# Substitutions in a minibinder against ribosomal protein uL6

The target was uL6, a protein of the large ribosomal subunit. Its binding site centred on a loop near the N-terminus, rich in proline and basic residues, together with a neighbouring helix and a nearby glutamate.

Target sequence: MSRIGKRPIPLPKNVTLTLDGQQVTVKGPKGQLSRVFPPEVNVVQEGEAIVVKRRDDSRPAKERHGLCRTLLANMVEGVSQGFTKKLEIQGVGYRAQLQGKTLVLSMGYSHPVEIVPPEGITLEIEDNQGKKVQQGTIVLVSGIDKELVGNTSARIRAVRPPEPYKGKGIRYMGEFVRRKVGKTGKK

Starting sequence of the 88-residue minibinder: DKEKAVAEYTNQILKMIEKLPFTDKIIDYMIKYILMDFYDVDKKLADKAAKLFLKIFKEKGKKEAWKEVKKFLKENGVELEGNSYFDQ

Co-folded model of the target and the binder:
């Protein structure tokens, strides 16, 4: 096995690992995640670290090893700290509102757009001072599953991506949006 | 490519060490693993570098700790090739 193939993942003191055949469960203060790993890899705990080993040197085992190691690291971080993405709504009259768990987006369409979060995702709204509110322009997408947080964030942004003139729409916090000069004159 | 994969792994571990609650023993192990297994630093020097990392990390954080470890290794004749990935 190559040195790169052994790359251990350290196990934080607040995360426990359970191995049941190809099913890997990590449990931490934010919850737990379980996944069935493909048979081309084996996950083992070596002391306070987790090692993803290839079953053999076959092409499927090599291709899956790197992905499985990254997935496992994300599971560990997720159950320990969790993942949060922030989205910013720009534009006069554009806003987000929570109705229970459902996000209701007023983005200049004929009707508001409703986003129901999938299980495991929490949607929150903040004002410009970071205070949690029921209506505002900053949306937080939180969960322990990194892919689910990312996919849900992308669904929300896709409702009205930023346009190039005034930058109106939904963007990731800190996202650079190239803006054309001359139509609005604003910077 | 092996150099890119080493840099990505090292950055991932340093990021995890900053974000997540590890024991000093585990941080020491991971720093020594990176230095010895990927950068061929001898055990005696890697032991000293990991202790330095832990000391600075507790006081000043990951970025300064890694900076001081690179300085210490350079003073002992070891230059970490491709360390531009560590500084990002």

All structures and outcomes described here were computed from models of the binding interface, and none was measured. Each trial made one substitution in the best design so far and was ranked against that design.

## Trial 1: P21N

P21N was likely a large setback. In the binder loop between helices 1 and 2, Pro21 had rested against target Pro12, Lys13 and Asn14, with a backbone-to-backbone hydrogen bond to Lys13. The asparagine variant could not be placed reliably on the target and was dropped. Proline restricts backbone rotation, so it may have held the loop in shape for this bond.

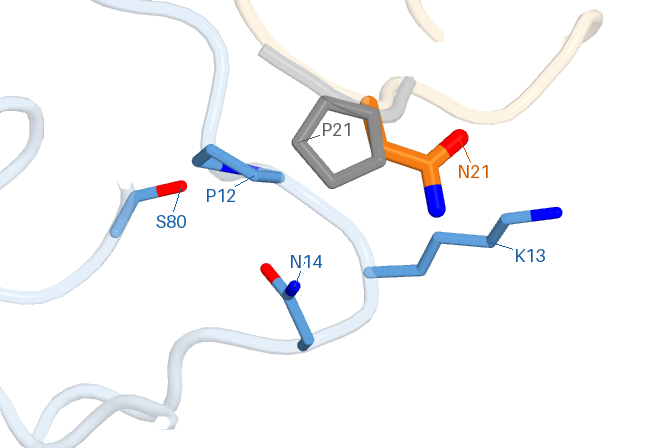
P21N, with the old side chain in gray, the new one in orange, and target Pro12, Lys13, Asn14 and Ser80 in blue. Throughout, dashed lines are the polar contacts of just the one model drawn; the text counts only contacts that most of the models share.

## Trial 2: F22I

For the binder carrying F22I, predicted association was strongly disfavored relative to the best design so far. Phe22, in the same binder loop, had lain across target Pro10, Leu11 and Pro12. Isoleucine left the binding mode uncertain and was not kept. Although hydrophobic, it probably could not reproduce the broad face of an aromatic ring.

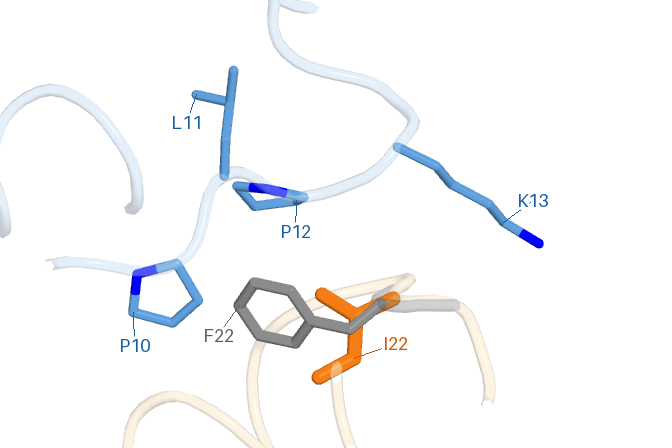
F22I, overlaid on the earlier pose, with target Pro10, Leu11, Pro12 and Lys13.

## Trial 3: F22L

Between the best design so far and the F22L variant, the better predicted binder was by far the former. Leucine lacks the branching that isoleucine has next to the backbone, yet it also gave no dependable complex. This suggested that the loss of the ring against target Pro10 and Pro12 mattered more than branching.

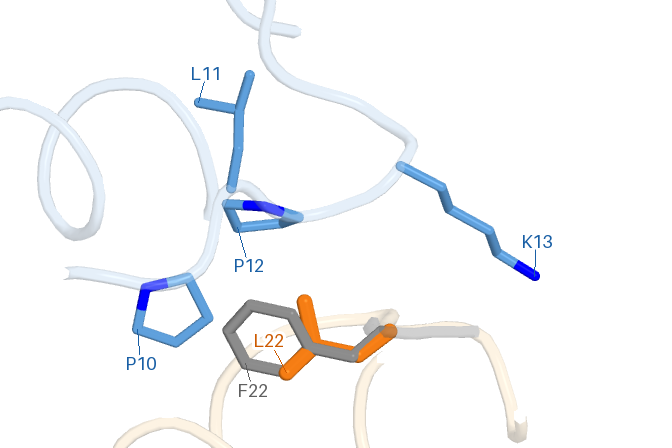
F22L, superimposed on the earlier pose, beside target Pro10 to Lys13.

## Trial 4: K19L

With K19L, predicted affinity worsened sharply. Lys19, at the end of binder helix 1, had formed a salt bridge with target Glu77. No trustworthy arrangement emerged with leucine, possibly because a nonpolar side chain cannot pair with the carboxylate. Lysine was retained.

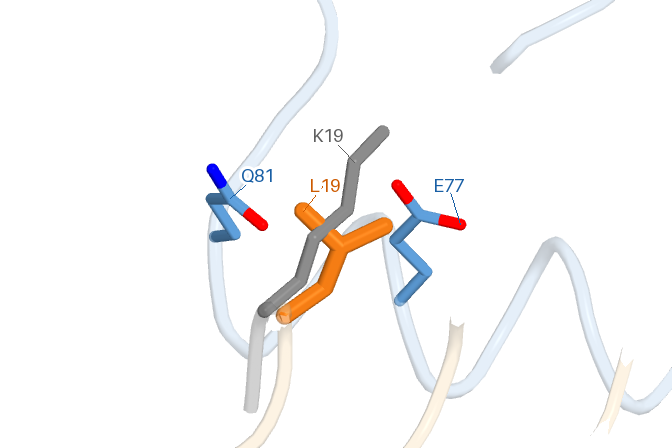
K19L, overlaid on the earlier pose, with target Glu77 and Gln81.

## Trial 5: F38Y

The modelled interface after F38Y was plausibly as stable as before. Phe38, in binder helix 2, had contacted target Ile4 and Arg7, whereas tyrosine made no consistent contact. The phenylalanine contacts therefore appeared to contribute little. The substitution was not carried forward.

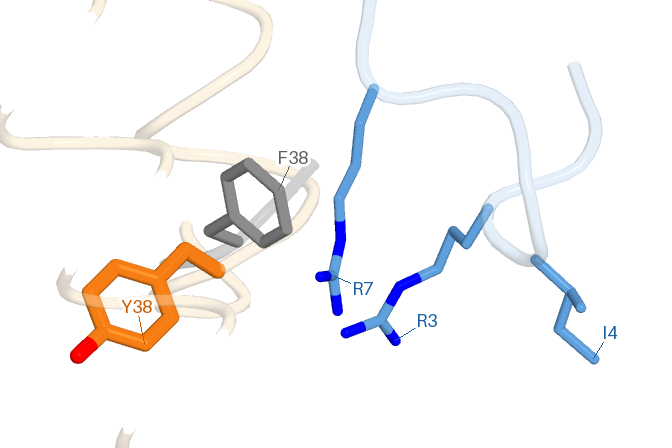
F38Y with target Arg3, Ile4 and Arg7.

## Trial 6: F22W

Computed binding of the F22W variant showed a large loss relative to the best design so far. Tryptophan preserved aromatic character where binder Phe22 had met target Pro10, Leu11 and Pro12, but the complex became poorly defined. Together with the aliphatic variants, this pointed to a need for a ring of phenylalanine's size and shape. Phe22 stayed.

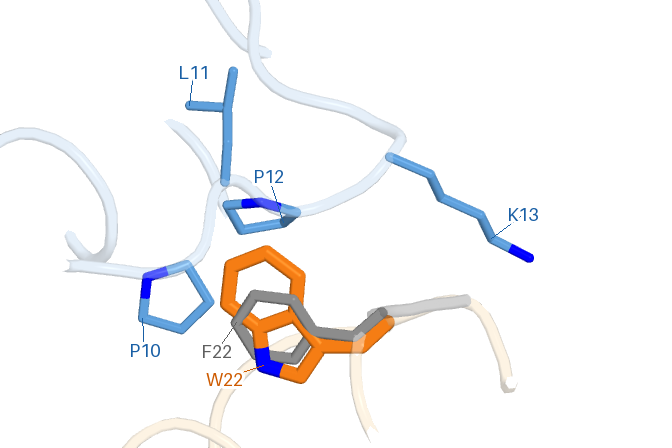
F22W, placed in the earlier pose, with target Pro10 to Lys13.

## Trial 7: I26Y

I26Y was likely a major setback. Ile26, in binder helix 2, had sat against target Glu48, while the tyrosine variant had no reliable bound position and was set aside. The long, rigid side chain may have been too bulky for this part of the interface.

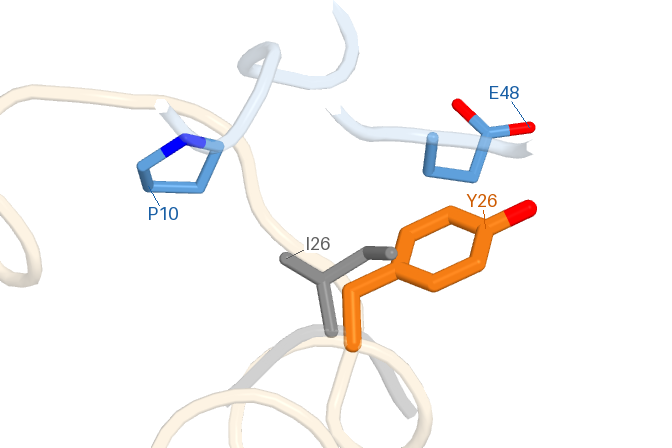
I26Y, overlaid on the earlier pose, with target Pro10 and Glu48.

## Trial 8: Y39W

For the binder carrying Y39W, modelled association was heavily disfavored. Tyr39, in binder helix 2, had made no persistent contact with the target, yet tryptophan left the binder's placement unresolved. The contacts did not explain this result, and tyrosine was kept.

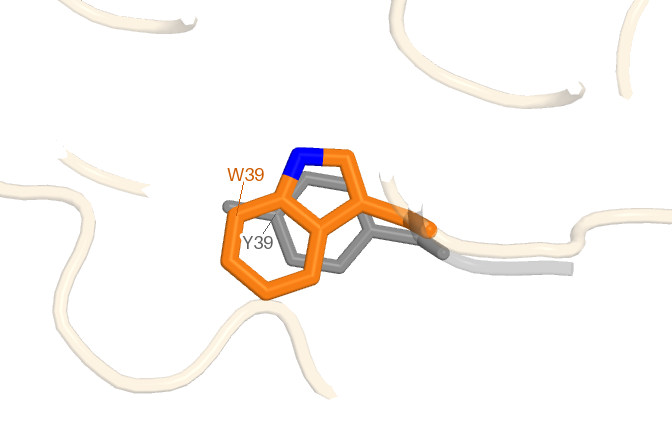
Y39W, superimposed on the earlier pose, with no target residue near enough to be drawn.

## Trial 9: K2T

Of the best design so far and the K2T variant, the former was expected to bind much better. Lys2, at the start of binder helix 1, had leaned on target Ile4, and threonine yielded no convincing complex. The shorter side chain might have lacked the reach or the charge of lysine.

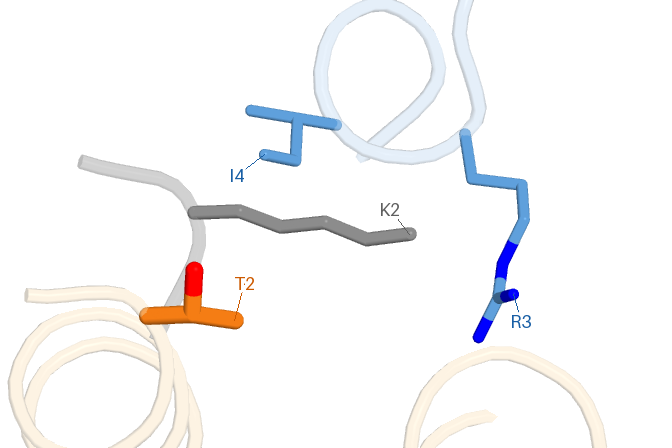
K2T, placed in the earlier pose, with target Arg3 and Ile4.

## Trial 10: K2M

With K2M, predicted affinity fell steeply. Methionine offered a long, flexible replacement for the binder lysine beside target Ile4, but the binding mode was again uncertain, and the variant was discarded. Both substitutions at this position removed a positive charge, a possible common cause, although no salt bridge to the target supported that reading.

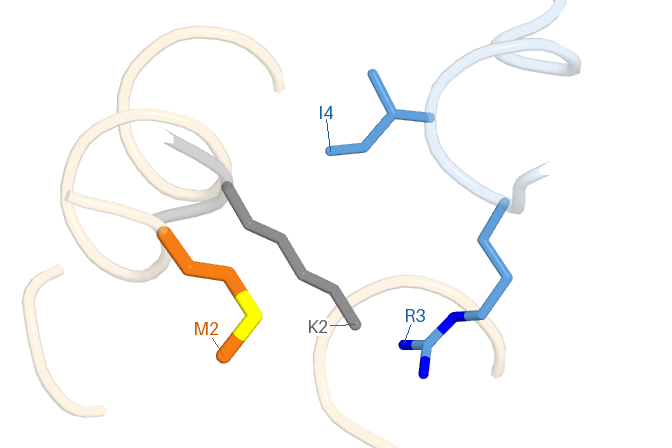
K2M, overlaid on the earlier pose, with target Arg3 and Ile4.

## Trial 11: D37L

The modelled interface after D37L was plausibly far less stable. Asp37, in binder helix 2, had touched target Arg3 and hydrogen-bonded to it through the backbone. The leucine variant could not be positioned with confidence and was not kept. A wholly nonpolar side chain may have been a poor neighbour for the charged arginine.

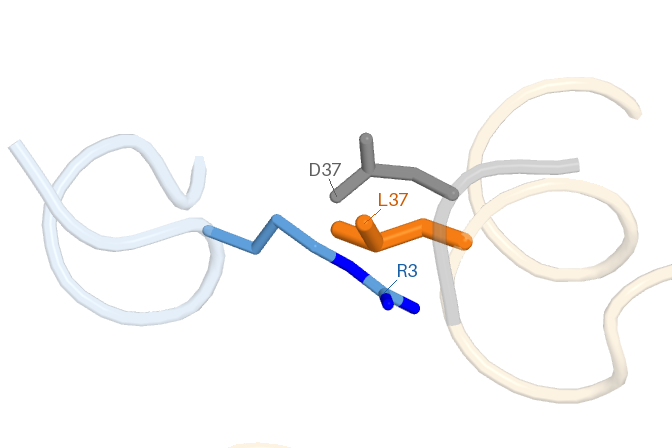
D37L, superimposed on the earlier pose, with target Arg3.

## Trial 12: L20N

Computed binding of the L20N variant showed a severe loss. Leu20, in the binder loop, had nestled against target Pro12 and Glu77, spanning the loop and helix of the site. Asparagine gave no well-defined complex, perhaps because its polar amide could not replace that nonpolar packing. The starting sequence remained the best design so far.

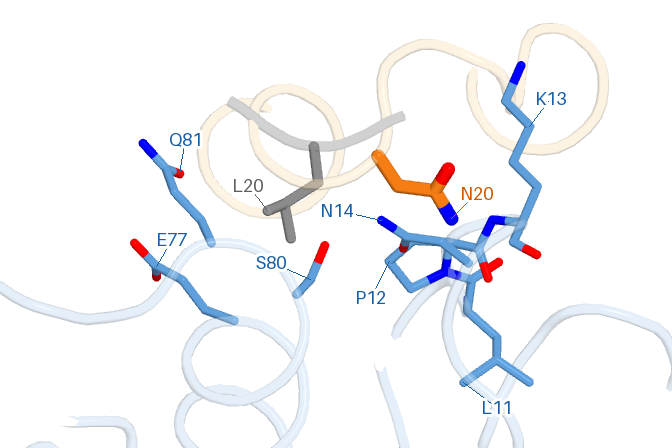
L20N, placed in the earlier pose, with nearby target residues including Pro12, Glu77, Ser80 and Gln81.

## Trial 13: D37Q

D37Q was likely a large improvement. Binder Gln37 still lay against target Arg3 but lacked the backbone hydrogen bond made by aspartate, so the contacts did not account for the gain. Removing the charge could not have been sufficient, since leucine had also done so. A longer, neutral but still polar side chain may have suited the position. D37Q was carried forward.

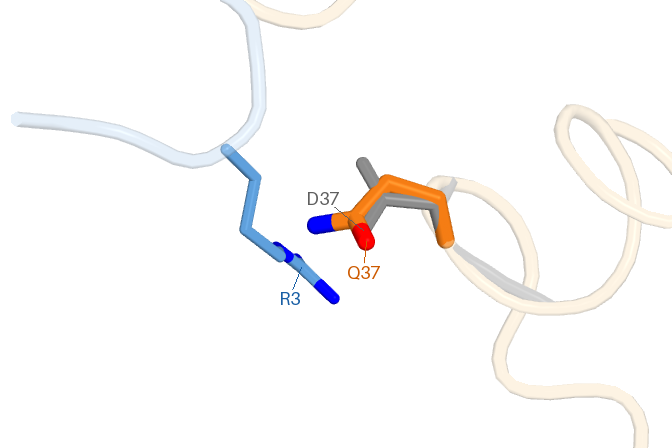
D37Q with target Arg3.

## Trial 14: P21D

For the binder carrying P21D, predicted association was strongly disfavored relative to the best design so far, which now included Gln37. Binder Pro21 had contacted target Pro12 to Asn14 and bonded to the Lys13 backbone. Aspartate, like asparagine, left the complex unresolved, consistent with a need for the rigidity or nonpolar surface of the ring. Proline was retained.

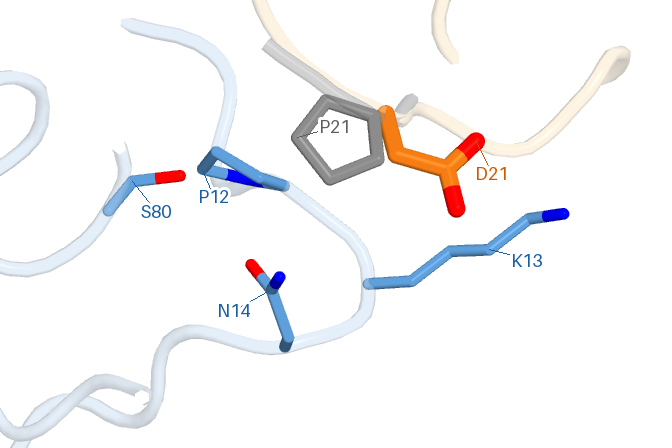
P21D with target Pro12, Lys13, Asn14 and Ser80.

## Trial 15: Y9F

Between the best design so far and the Y9F variant, the former was the better predicted binder by a wide margin. At position 9 in binder helix 1, both rings contacted target Arg7, Pro8 and Arg69, but only tyrosine hydrogen-bonded to the Pro8 backbone. Binder Lys25 gained packing and a salt bridge with target Glu48, which evidently did not compensate. The tyrosine hydroxyl thus appeared to be an important anchor.

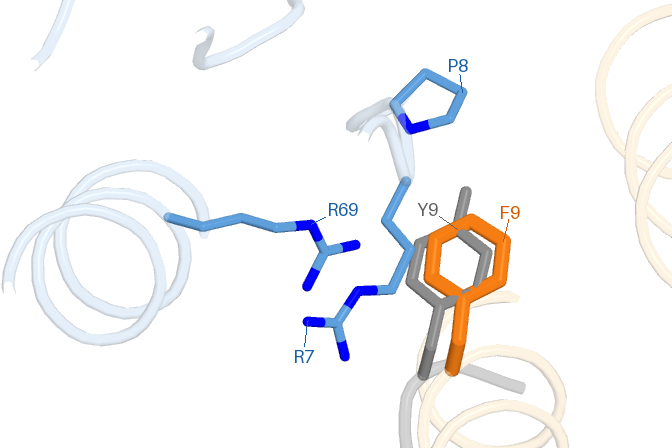
Y9F with target Arg7, Pro8 and Arg69.

## Trial 16: F38E

With F38E, predicted affinity improved. In the best design so far, binder Phe38 had rested on target Arg3 and Ile4. Glutamate instead lay along target Arg7 and formed a salt bridge with it. Charge pairing, which neither phenylalanine nor tyrosine could offer, plausibly suited this basic stretch.

Shifts elsewhere may also have contributed. Binder Met16 reached target Ala73, binder Thr23 hydrogen-bonded to target Glu48, and binder Tyr33 met target Arg7. Meanwhile, binder Lys2 parted from target Ile4, and binder Tyr9 lost its packing against target Pro8 and Arg69. F38E was carried forward alongside D37Q.

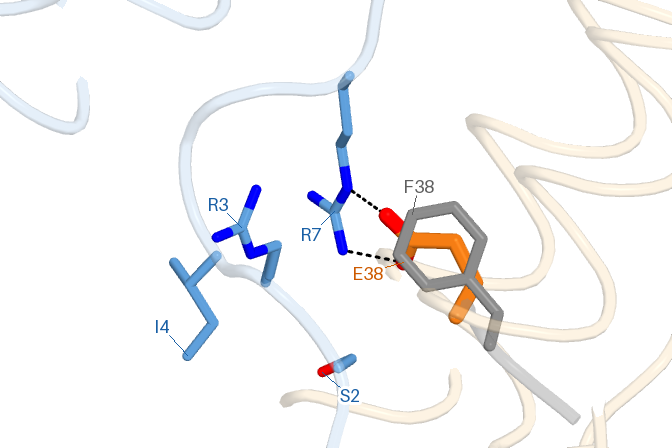
F38E with target Ser2, Arg3, Ile4 and Arg7.

## Trial 17: I26T

The modelled interface after I26T was plausibly as stable as before. Threonine preserved the contacts of binder Ile26 with target Pro10 and Glu48 and added a hydrogen bond to Glu48. Binder Pro21 and Lys25 also gained packing against target Lys13 and Glu48, respectively. These additions may only have offset the smaller nonpolar surface. Unlike tyrosine, this compact side chain was tolerated, but it was not adopted.

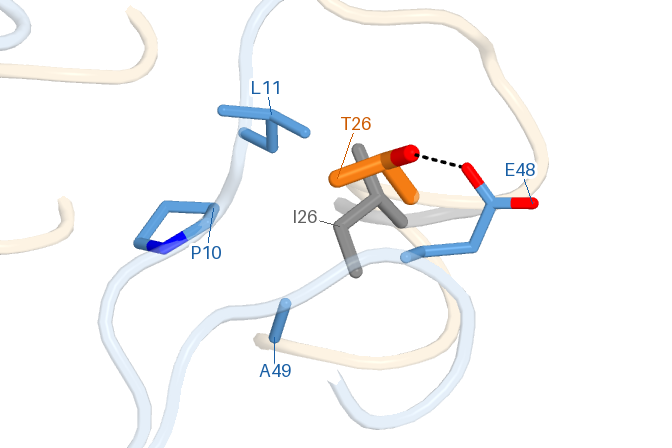
I26T with target Pro10, Leu11, Glu48 and Ala49.

## The design carrying D37Q and F38E

The best design overall combined D37Q and F38E. It ranked far above the starting design, and its interface was predicted with confidence.

Final sequence: DKEKAVAEYTNQILKMIEKLPFTDKIIDYMIKYILMQEYDVDKKLADKAAKLFLKIFKEKGKKEAWKEVKKFLKENGVELEGNSYFDQ

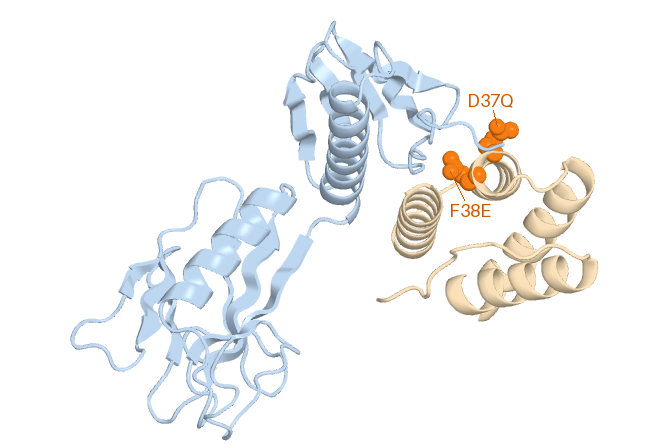
The final complex, with the target in pale blue, the binder in pale orange, and the substituted side chains Gln37 and Glu38 as orange spheres.

## What the predictions favored against uL6

The predictions favored close nonpolar packing along target Pro8 to Pro12, secured by hydrogen bonds to the target backbone. In the binder loop, this meant a nonpolar leucine at position 20, proline at 21 and phenylalanine at 22. In helix 1, it meant Tyr9, with its hydroxyl directed at the backbone of target Pro8, and the positively charged Lys19 opposite target Glu77. Binder Ile13, Met16, Thr23, Met30 and Tyr33 also lined the interface but were not varied.

In helix 2, the models preferred neutral, polar glutamine at position 37, although it had no steady target contact in the final complex, and acidic glutamate at 38 to pair with target Arg7. Position 26 accepted the compact, branched side chains of both isoleucine and threonine.

The predictions argued against small polar residues at binder positions 20 and 21, aliphatic residues or a larger ring at 22, a bulky ring at 26, leucine at 19 or 37, and removal of the Tyr9 hydroxyl. They also favored leaving binder Lys2 and Tyr39 unchanged, for reasons the contacts did not reveal.